# An antibody Fv against the divalent-cation tolerance protein CutA

Target, CutA from Methanoregulaceae: MTKKSGLVVILSTTAPEEAPVIAEKLVAEHLVACVNILPVRSIYRWQEKTCDDEEQLLIMKTTEENAGTVTTAIKKLHSYVVPEIIVLPVTGGYPPYLGWVARETGSRNQGLQA

Starting Fv: VH: QVQLKESGPGLVAPSQSLSITCTVSGFSLSDRIINWVRQPPGKGLEWLGMILSSGYKVYNSALKSRLSISKDNSKSQVFLKMNSLHTDDTARYYCARGFLTAFDYWGQGTTLTVSS VL: DIQMTQSPASLSASVGETVTITCRASGNDNNNVAWYQQKQGKSPQLLVYYDDALADGVPSRFSGSGSGTQYSLKINSLQPEDFGSYYCQHSRVLSQTFGGGTKLEIK

The site centers on two helical stretches of CutA, E17 to E29 and T72 to L77, and the loops beside them. The first presents glutamates around the nonpolar V21 and I22 and faces mainly the heavy chain and CDR-L3. The second presents K76 to CDR-L1 and CDR-L2.

All structures and outcomes here are computed by a structure prediction model, and real binding may differ. Binder residues carry H: or L: for the heavy or light chain and are numbered sequentially along each chain, without an antibody numbering scheme. Unprefixed residues belong to CutA. Each step is compared with the incumbent, the best design up to that point.

## The light chain around K76

Step 1, L:N30→V, is disfavored by the calculation. In CDR-L1, the asparagine hydrogen bonds to the backbone of K75 and H78, where the helix runs into a loop. Valine has no polar side-chain group and holds no steady contact. L:N31 gains a backbone hydrogen bond to K76, but H:L100 loses its packing against L31, as does H:T101 against K76. The exposed target backbone here appears to need a polar partner.

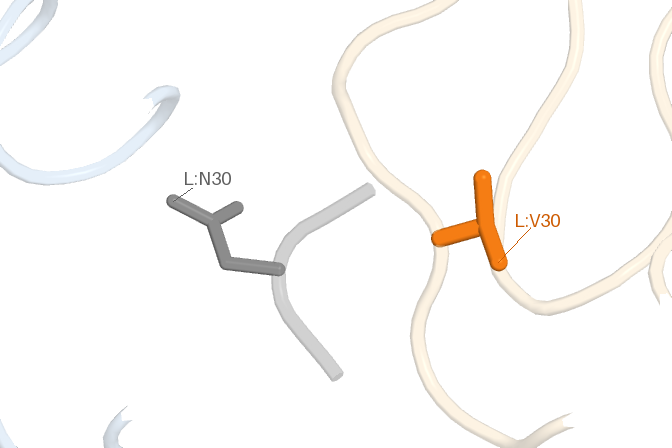
L:N30→V, with the old binder overlaid on the new pose, the old side chain gray and the new one orange; target residues, blue in close-ups, are too distant to be drawn here. Each close-up shows one of several predicted models, with close polar atoms joined by dashes; the description keeps to bonds found in a majority of the models.

The calculation disfavors step 2, L:D51→L. This CDR-L2 aspartate forms a salt bridge with K76, whereas the similarly branched but uncharged leucine only grazes the lysine. L:N30 and L:N31 pick up contacts with K76, while H:T101 loses its own and L:Y50 leaves T72. The new contacts seem a poor substitute for the charge pair.

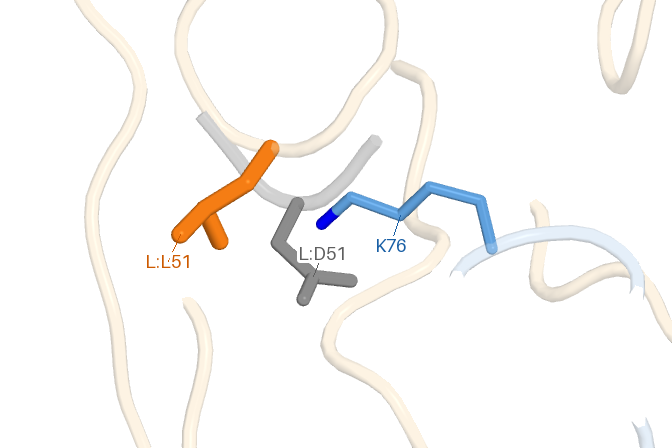
L:D51→L beside target K76.

## Both chains along the E17–E29 helix

Step 3 combines H:R32→D + H:L52→V + L:Y50→I + L:L94→I and is strongly disfavored. In the incumbent, H:R32 pairs with E29, H:L52 rests on V21 and E24, L:Y50 covers T72, A73 and K76, and L:L94 lies against E17 and E18. The variant cannot be placed on the target with confidence, so its contacts are unknown. An aspartate facing E29 could be repelled, and three β-branched side chains could fit poorly, but no single replacement can be blamed.

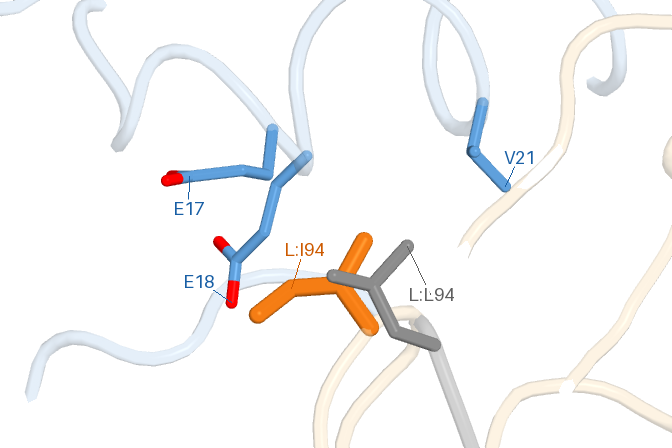
L:L94→I with target E17, E18 and V21.

In step 4, H:D31→G is favored by the calculation and becomes the incumbent. Both aspartate and glycine make only marginal contact with A28, so direct contacts at this CDR-H1 position do not explain the result. Elsewhere, H:R32 gains a hydrogen bond to the backbone of A28, and L:N30 to that of Y80. Glycine may let the loop settle differently, and removing a negative charge near an acidic helix may also help.

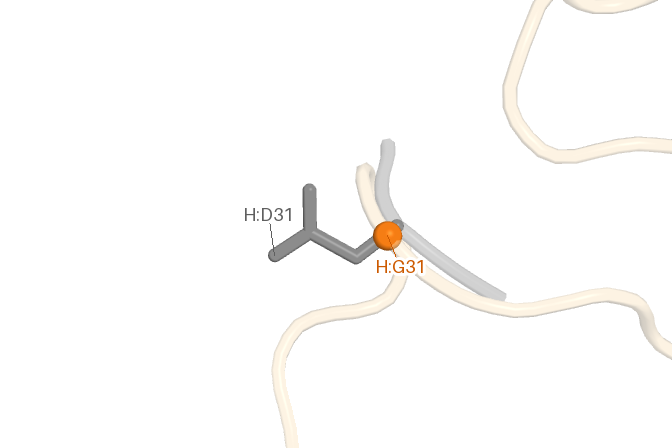
H:D31→G, with no target residue near enough to be drawn.

The calculation is indifferent to step 5, H:F99→R. The CDR-H3 phenylalanine packs against E29. Arginine preserves that packing, adds a salt bridge to the same glutamate and reaches L112. Packing also grows at K25 and V21, while L:Y50 loses a backbone hydrogen bond to K76. The complementary charge brings no clear net gain in this setting, and the incumbent keeps phenylalanine.

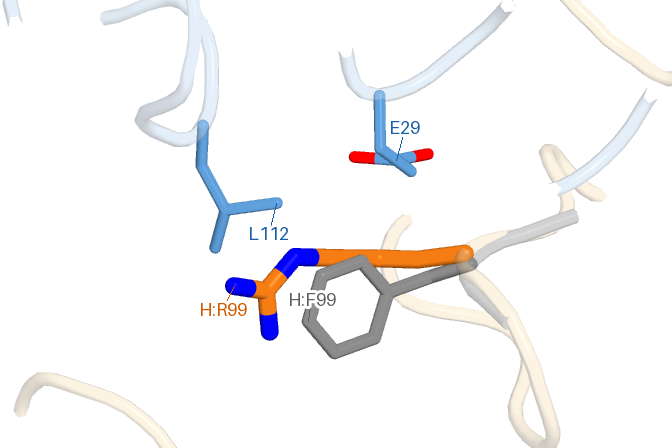
H:F99→R with target E29 and L112.

## CDR-L2 and CDR-L3

L:D51→N, step 6, is disfavored. Asparagine keeps nearly the shape of aspartate and remains polar, yet the salt bridge gives way to a glancing contact with K76. The hydrogen bonds from H:R32 to A28 and from L:Y50 to K76 also disappear. Together with the leucine result, this suggests that the negative charge is what matters at this position.

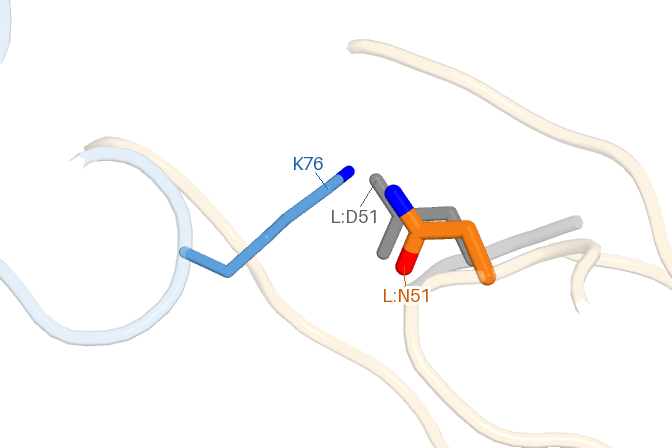
L:D51→N beside target K76.

Step 7 makes the replacement L:V93→A, which the calculation disfavors. The CDR-L3 valine sits against E18, V21 and I22. Alanine retains those contacts and adds packing and a backbone-to-backbone hydrogen bond with L77, so the local contacts do not account for the outcome. The losses lie farther off: H:R32 releases A28, H:T101 releases K76, and L:N30 releases K75. The smaller side chain may shift how the whole Fv sits.

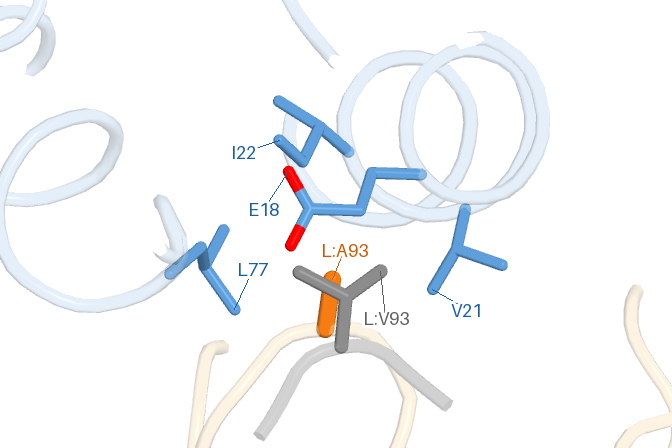
L:V93→A among target E18, V21, I22 and L77.

## The heavy-chain loops and CDR-L1 and CDR-L2

For step 8, H:S28→R + H:S53→D + L:Y50→W + L:D51→P, the calculation is unfavorable. H:28 makes no steady contact as either residue. Aspartate at H:53 keeps the backbone hydrogen bond to E24 but loses the serine's side-chain bond and brings like charges together. Tryptophan covers the same patch as L:Y50 without its backbone bond to K76, and proline at L:51 gives up the salt bridge.

Although H:L100 gains a backbone bond to E29, both H:R32 and H:F99 lose hold of that glutamate. Losing the L:D51 charge fits steps 2 and 6, but its share of this outcome cannot be separated.

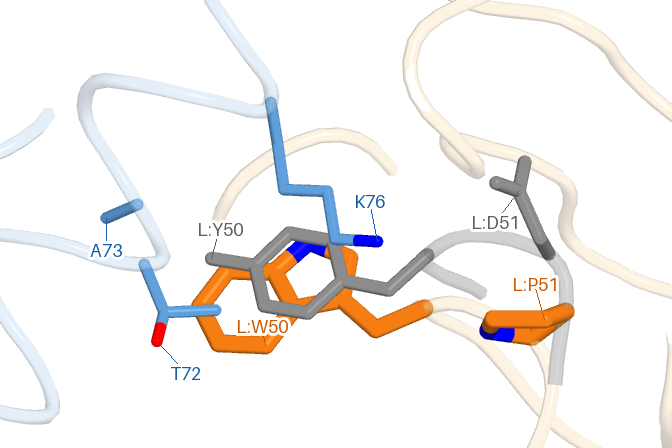
L:Y50→W + L:D51→P with target T72, A73 and K76.

Step 9, H:S54→N, is disfavored by the calculation. This CDR-H2 serine hydrogen bonds to E24 through both backbone and side chain, while asparagine hardly reaches the glutamate. H:L100 gains packing on K25, and L:Y50 loses its backbone bond to K76. A short hydroxyl side chain probably suits the spacing to the carboxylate better than a longer amide.

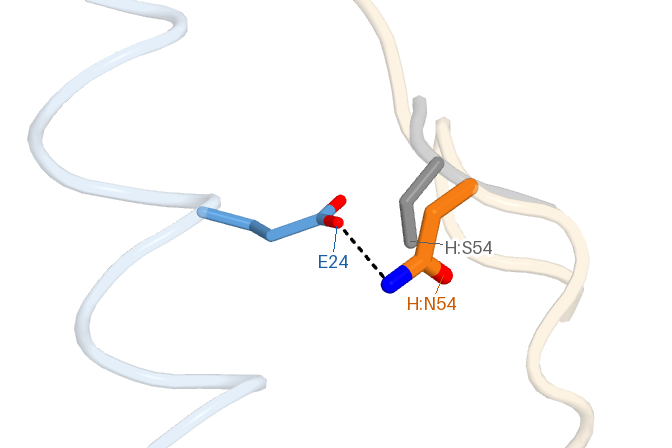
H:S54→N beside target E24.

The calculation strongly disfavors step 10, H:S28→D + H:I33→F + H:L52→I + L:N32→K. Beforehand, H:S28 has no steady contact, H:I33 packs against E24 and K25, H:L52 against V21 and E24, and L:N32 against K76. No reliable arrangement of the complex emerges afterward. Phenylalanine may crowd the helix, and lysine would put positive charge beside K76. As in step 3, H:L52 becomes β-branched, but neither step tests that change alone.

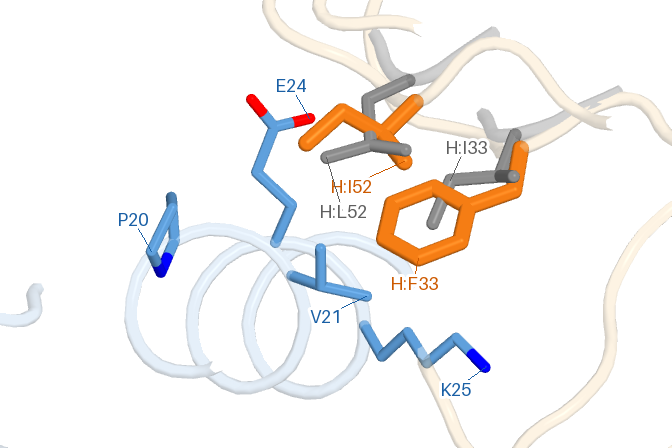
H:I33→F + H:L52→I, overlaid on the earlier design's pose, with target P20, V21, E24 and K25.

With H:F27→W, step 11 is neither favored nor disfavored. Neither aromatic ring contacts the target steadily from this CDR-H1 position, and the only addition is packing of H:M50 against K25. The larger ring appears to be tolerated without contributing, and the incumbent stands.

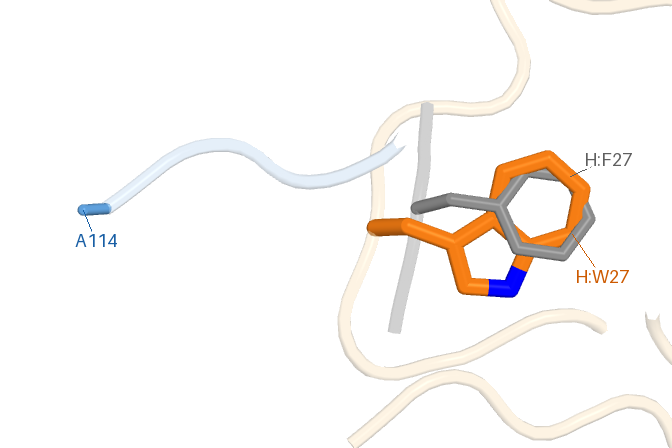
H:F27→W with target A114.

Step 12, H:S28→N + H:S54→G + H:L100→F + L:Y50→L, is disfavored by a wide margin. H:28 still has no steady partner. Glycine at H:54 keeps the backbone bond to E24 but has no hydroxyl to offer. Phenylalanine at H:100 preserves the leucine's contacts with K25, E29 and L31 and adds a backbone bond to E29.

Leucine at L:50 retains the backbone bond to K76 but loses the ring's packing across T72, A73 and K76. H:R32 also leaves A28, and H:T101 leaves K76. Weaker contact with both helices is a plausible cause, though the four replacements cannot be judged individually.

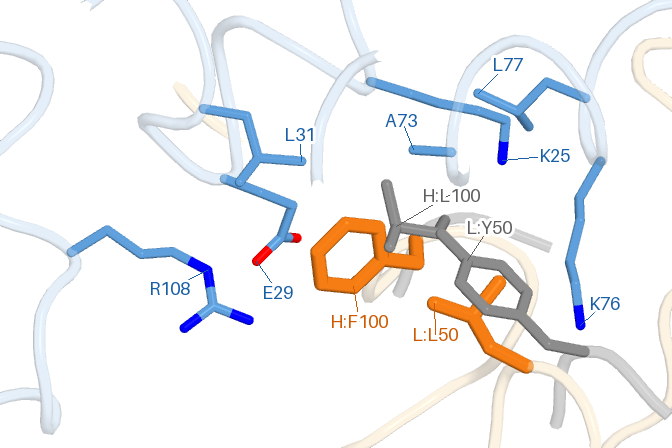
H:L100→F + L:Y50→L with target residues including K25, E29, L31, A73 and K76.

## The acidic face and its margins

The calculation favors step 13, H:Y56→R, which is carried forward. The CDR-H2 tyrosine packs against V21, whereas arginine lies along P20 and forms a salt bridge with E24. H:M50 gains packing on K25, while H:S53 loses its side-chain bond to E24 and L:Y50 its backbone bond to K76. A long, positively charged side chain at this acidic edge appears to outweigh those losses.

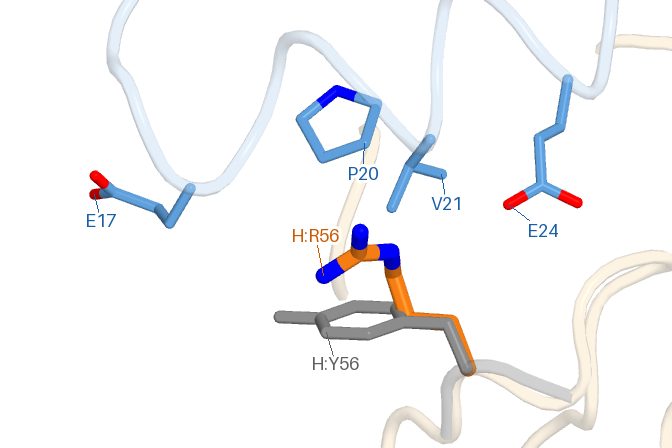
H:Y56→R with target E17, P20, V21 and E24.

In step 14, H:R32→F + H:S53→P + H:F99→R + L:V93→P is favored and supplies the new incumbent. Phenylalanine at H:32 gives up the salt bridge with E29 and makes no steady contact. Arginine at H:99 now pairs with that glutamate and hydrogen bonds to the backbone of Q110 and G111. Proline at H:53, lacking a backbone NH, loses the bond to E24 and only brushes E24 and A28. Proline at L:93 keeps E18 and I22 but leaves V21 and L77, while H:L100 takes over from H:T101 against L77.

H:F99→R was neutral in step 5, when H:R32 was still present, so one arginine may be enough for E29. The prolines may also stiffen their loops. The gain can be assigned only to the combination.

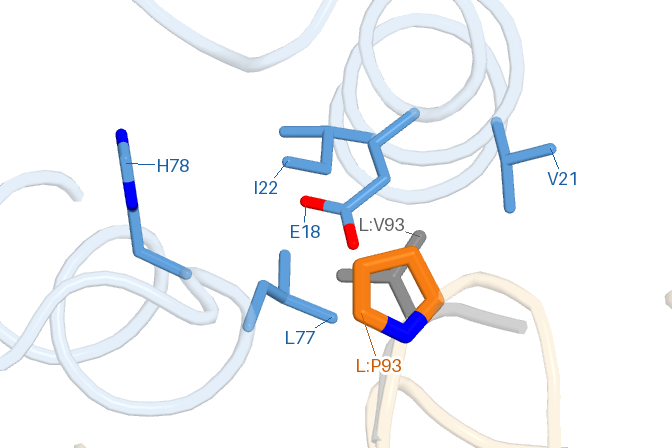
L:V93→P with target E18, V21, I22, L77 and H78.

Step 15, L:N31→D, leaves the calculation essentially unchanged. Neither asparagine nor aspartate holds a steady contact from this CDR-L1 position. The added charge finds no lasting partner, even in a loop facing K76, and the replacement is not retained.

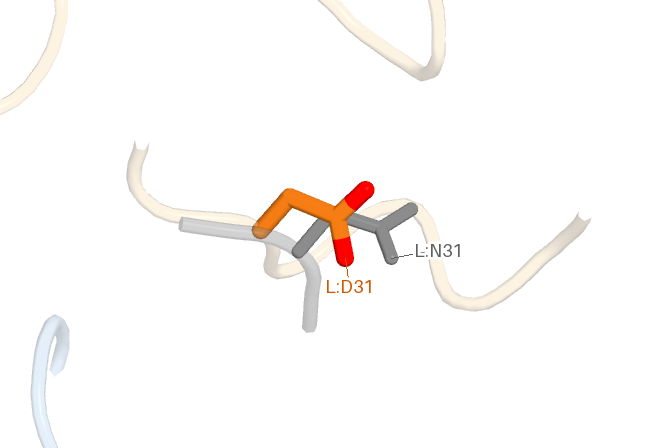
L:N31→D, with no target residue within drawing range.

## The resulting complex

The best design is that of step 14, carrying H:D31→G + H:R32→F + H:S53→P + H:Y56→R + H:F99→R + L:V93→P. The calculation strongly favors it over the starting Fv and predicts its interface with confidence. It also contacts the CutA tail, with H:L100 and framework L:Y49 against L112, and H:D104 and framework L:L46 against A114.

Resulting Fv: VH: QVQLKESGPGLVAPSQSLSITCTVSGFSLSGFIINWVRQPPGKGLEWLGMILPSGRKVYNSALKSRLSISKDNSKSQVFLKMNSLHTDDTARYYCARGRLTAFDYWGQGTTLTVSS VL: DIQMTQSPASLSASVGETVTITCRASGNDNNNVAWYQQKQGKSPQLLVYYDDALADGVPSRFSGSGSGTQYSLKINSLQPEDFGSYYCQHSRPLSQTFGGGTKLEIK

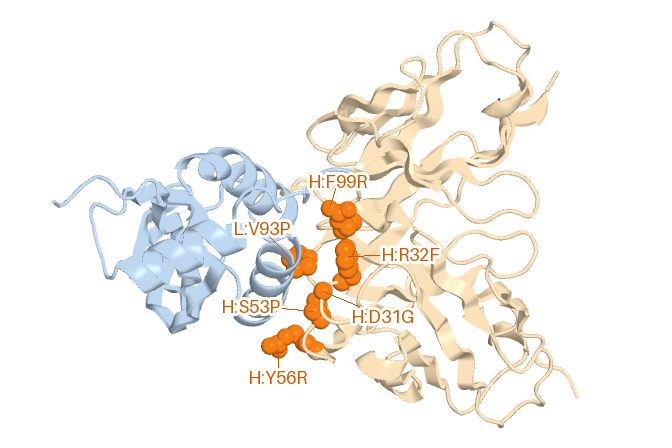
The whole complex, with CutA pale blue, the Fv pale orange and side chains that differ from the start as orange spheres.

## What CutA asks of a binder

The predictions favor well-placed charge pairs: aspartate at L:51 for K76 and arginine at H:56 for E24. E29 is served by arginine at H:99 in the best design, a choice favored only in combination. Short polar side chains are preferred at H:54, where serine meets E24, and at L:30, where asparagine meets the backbone of K75 and H78. Glycine is favored over aspartate at H:31.

The modelled packing comes from aliphatic H:I33, H:L52, H:L100 and L:L94, aromatic L:Y50, compact L:P93, and H:T101 and L:N32 against K76. None of these is isolated by a single replacement, so their exact requirements are less certain.

The predictions argue against neutralizing L:D51, making L:N30 nonpolar, lengthening H:S54 to asparagine or trimming L:93 to alanine. Changing several packing residues at once also carries risk, as every such combination is strongly disfavored. Extra bulk at H:27 or negative charge at L:31 brings no predicted benefit.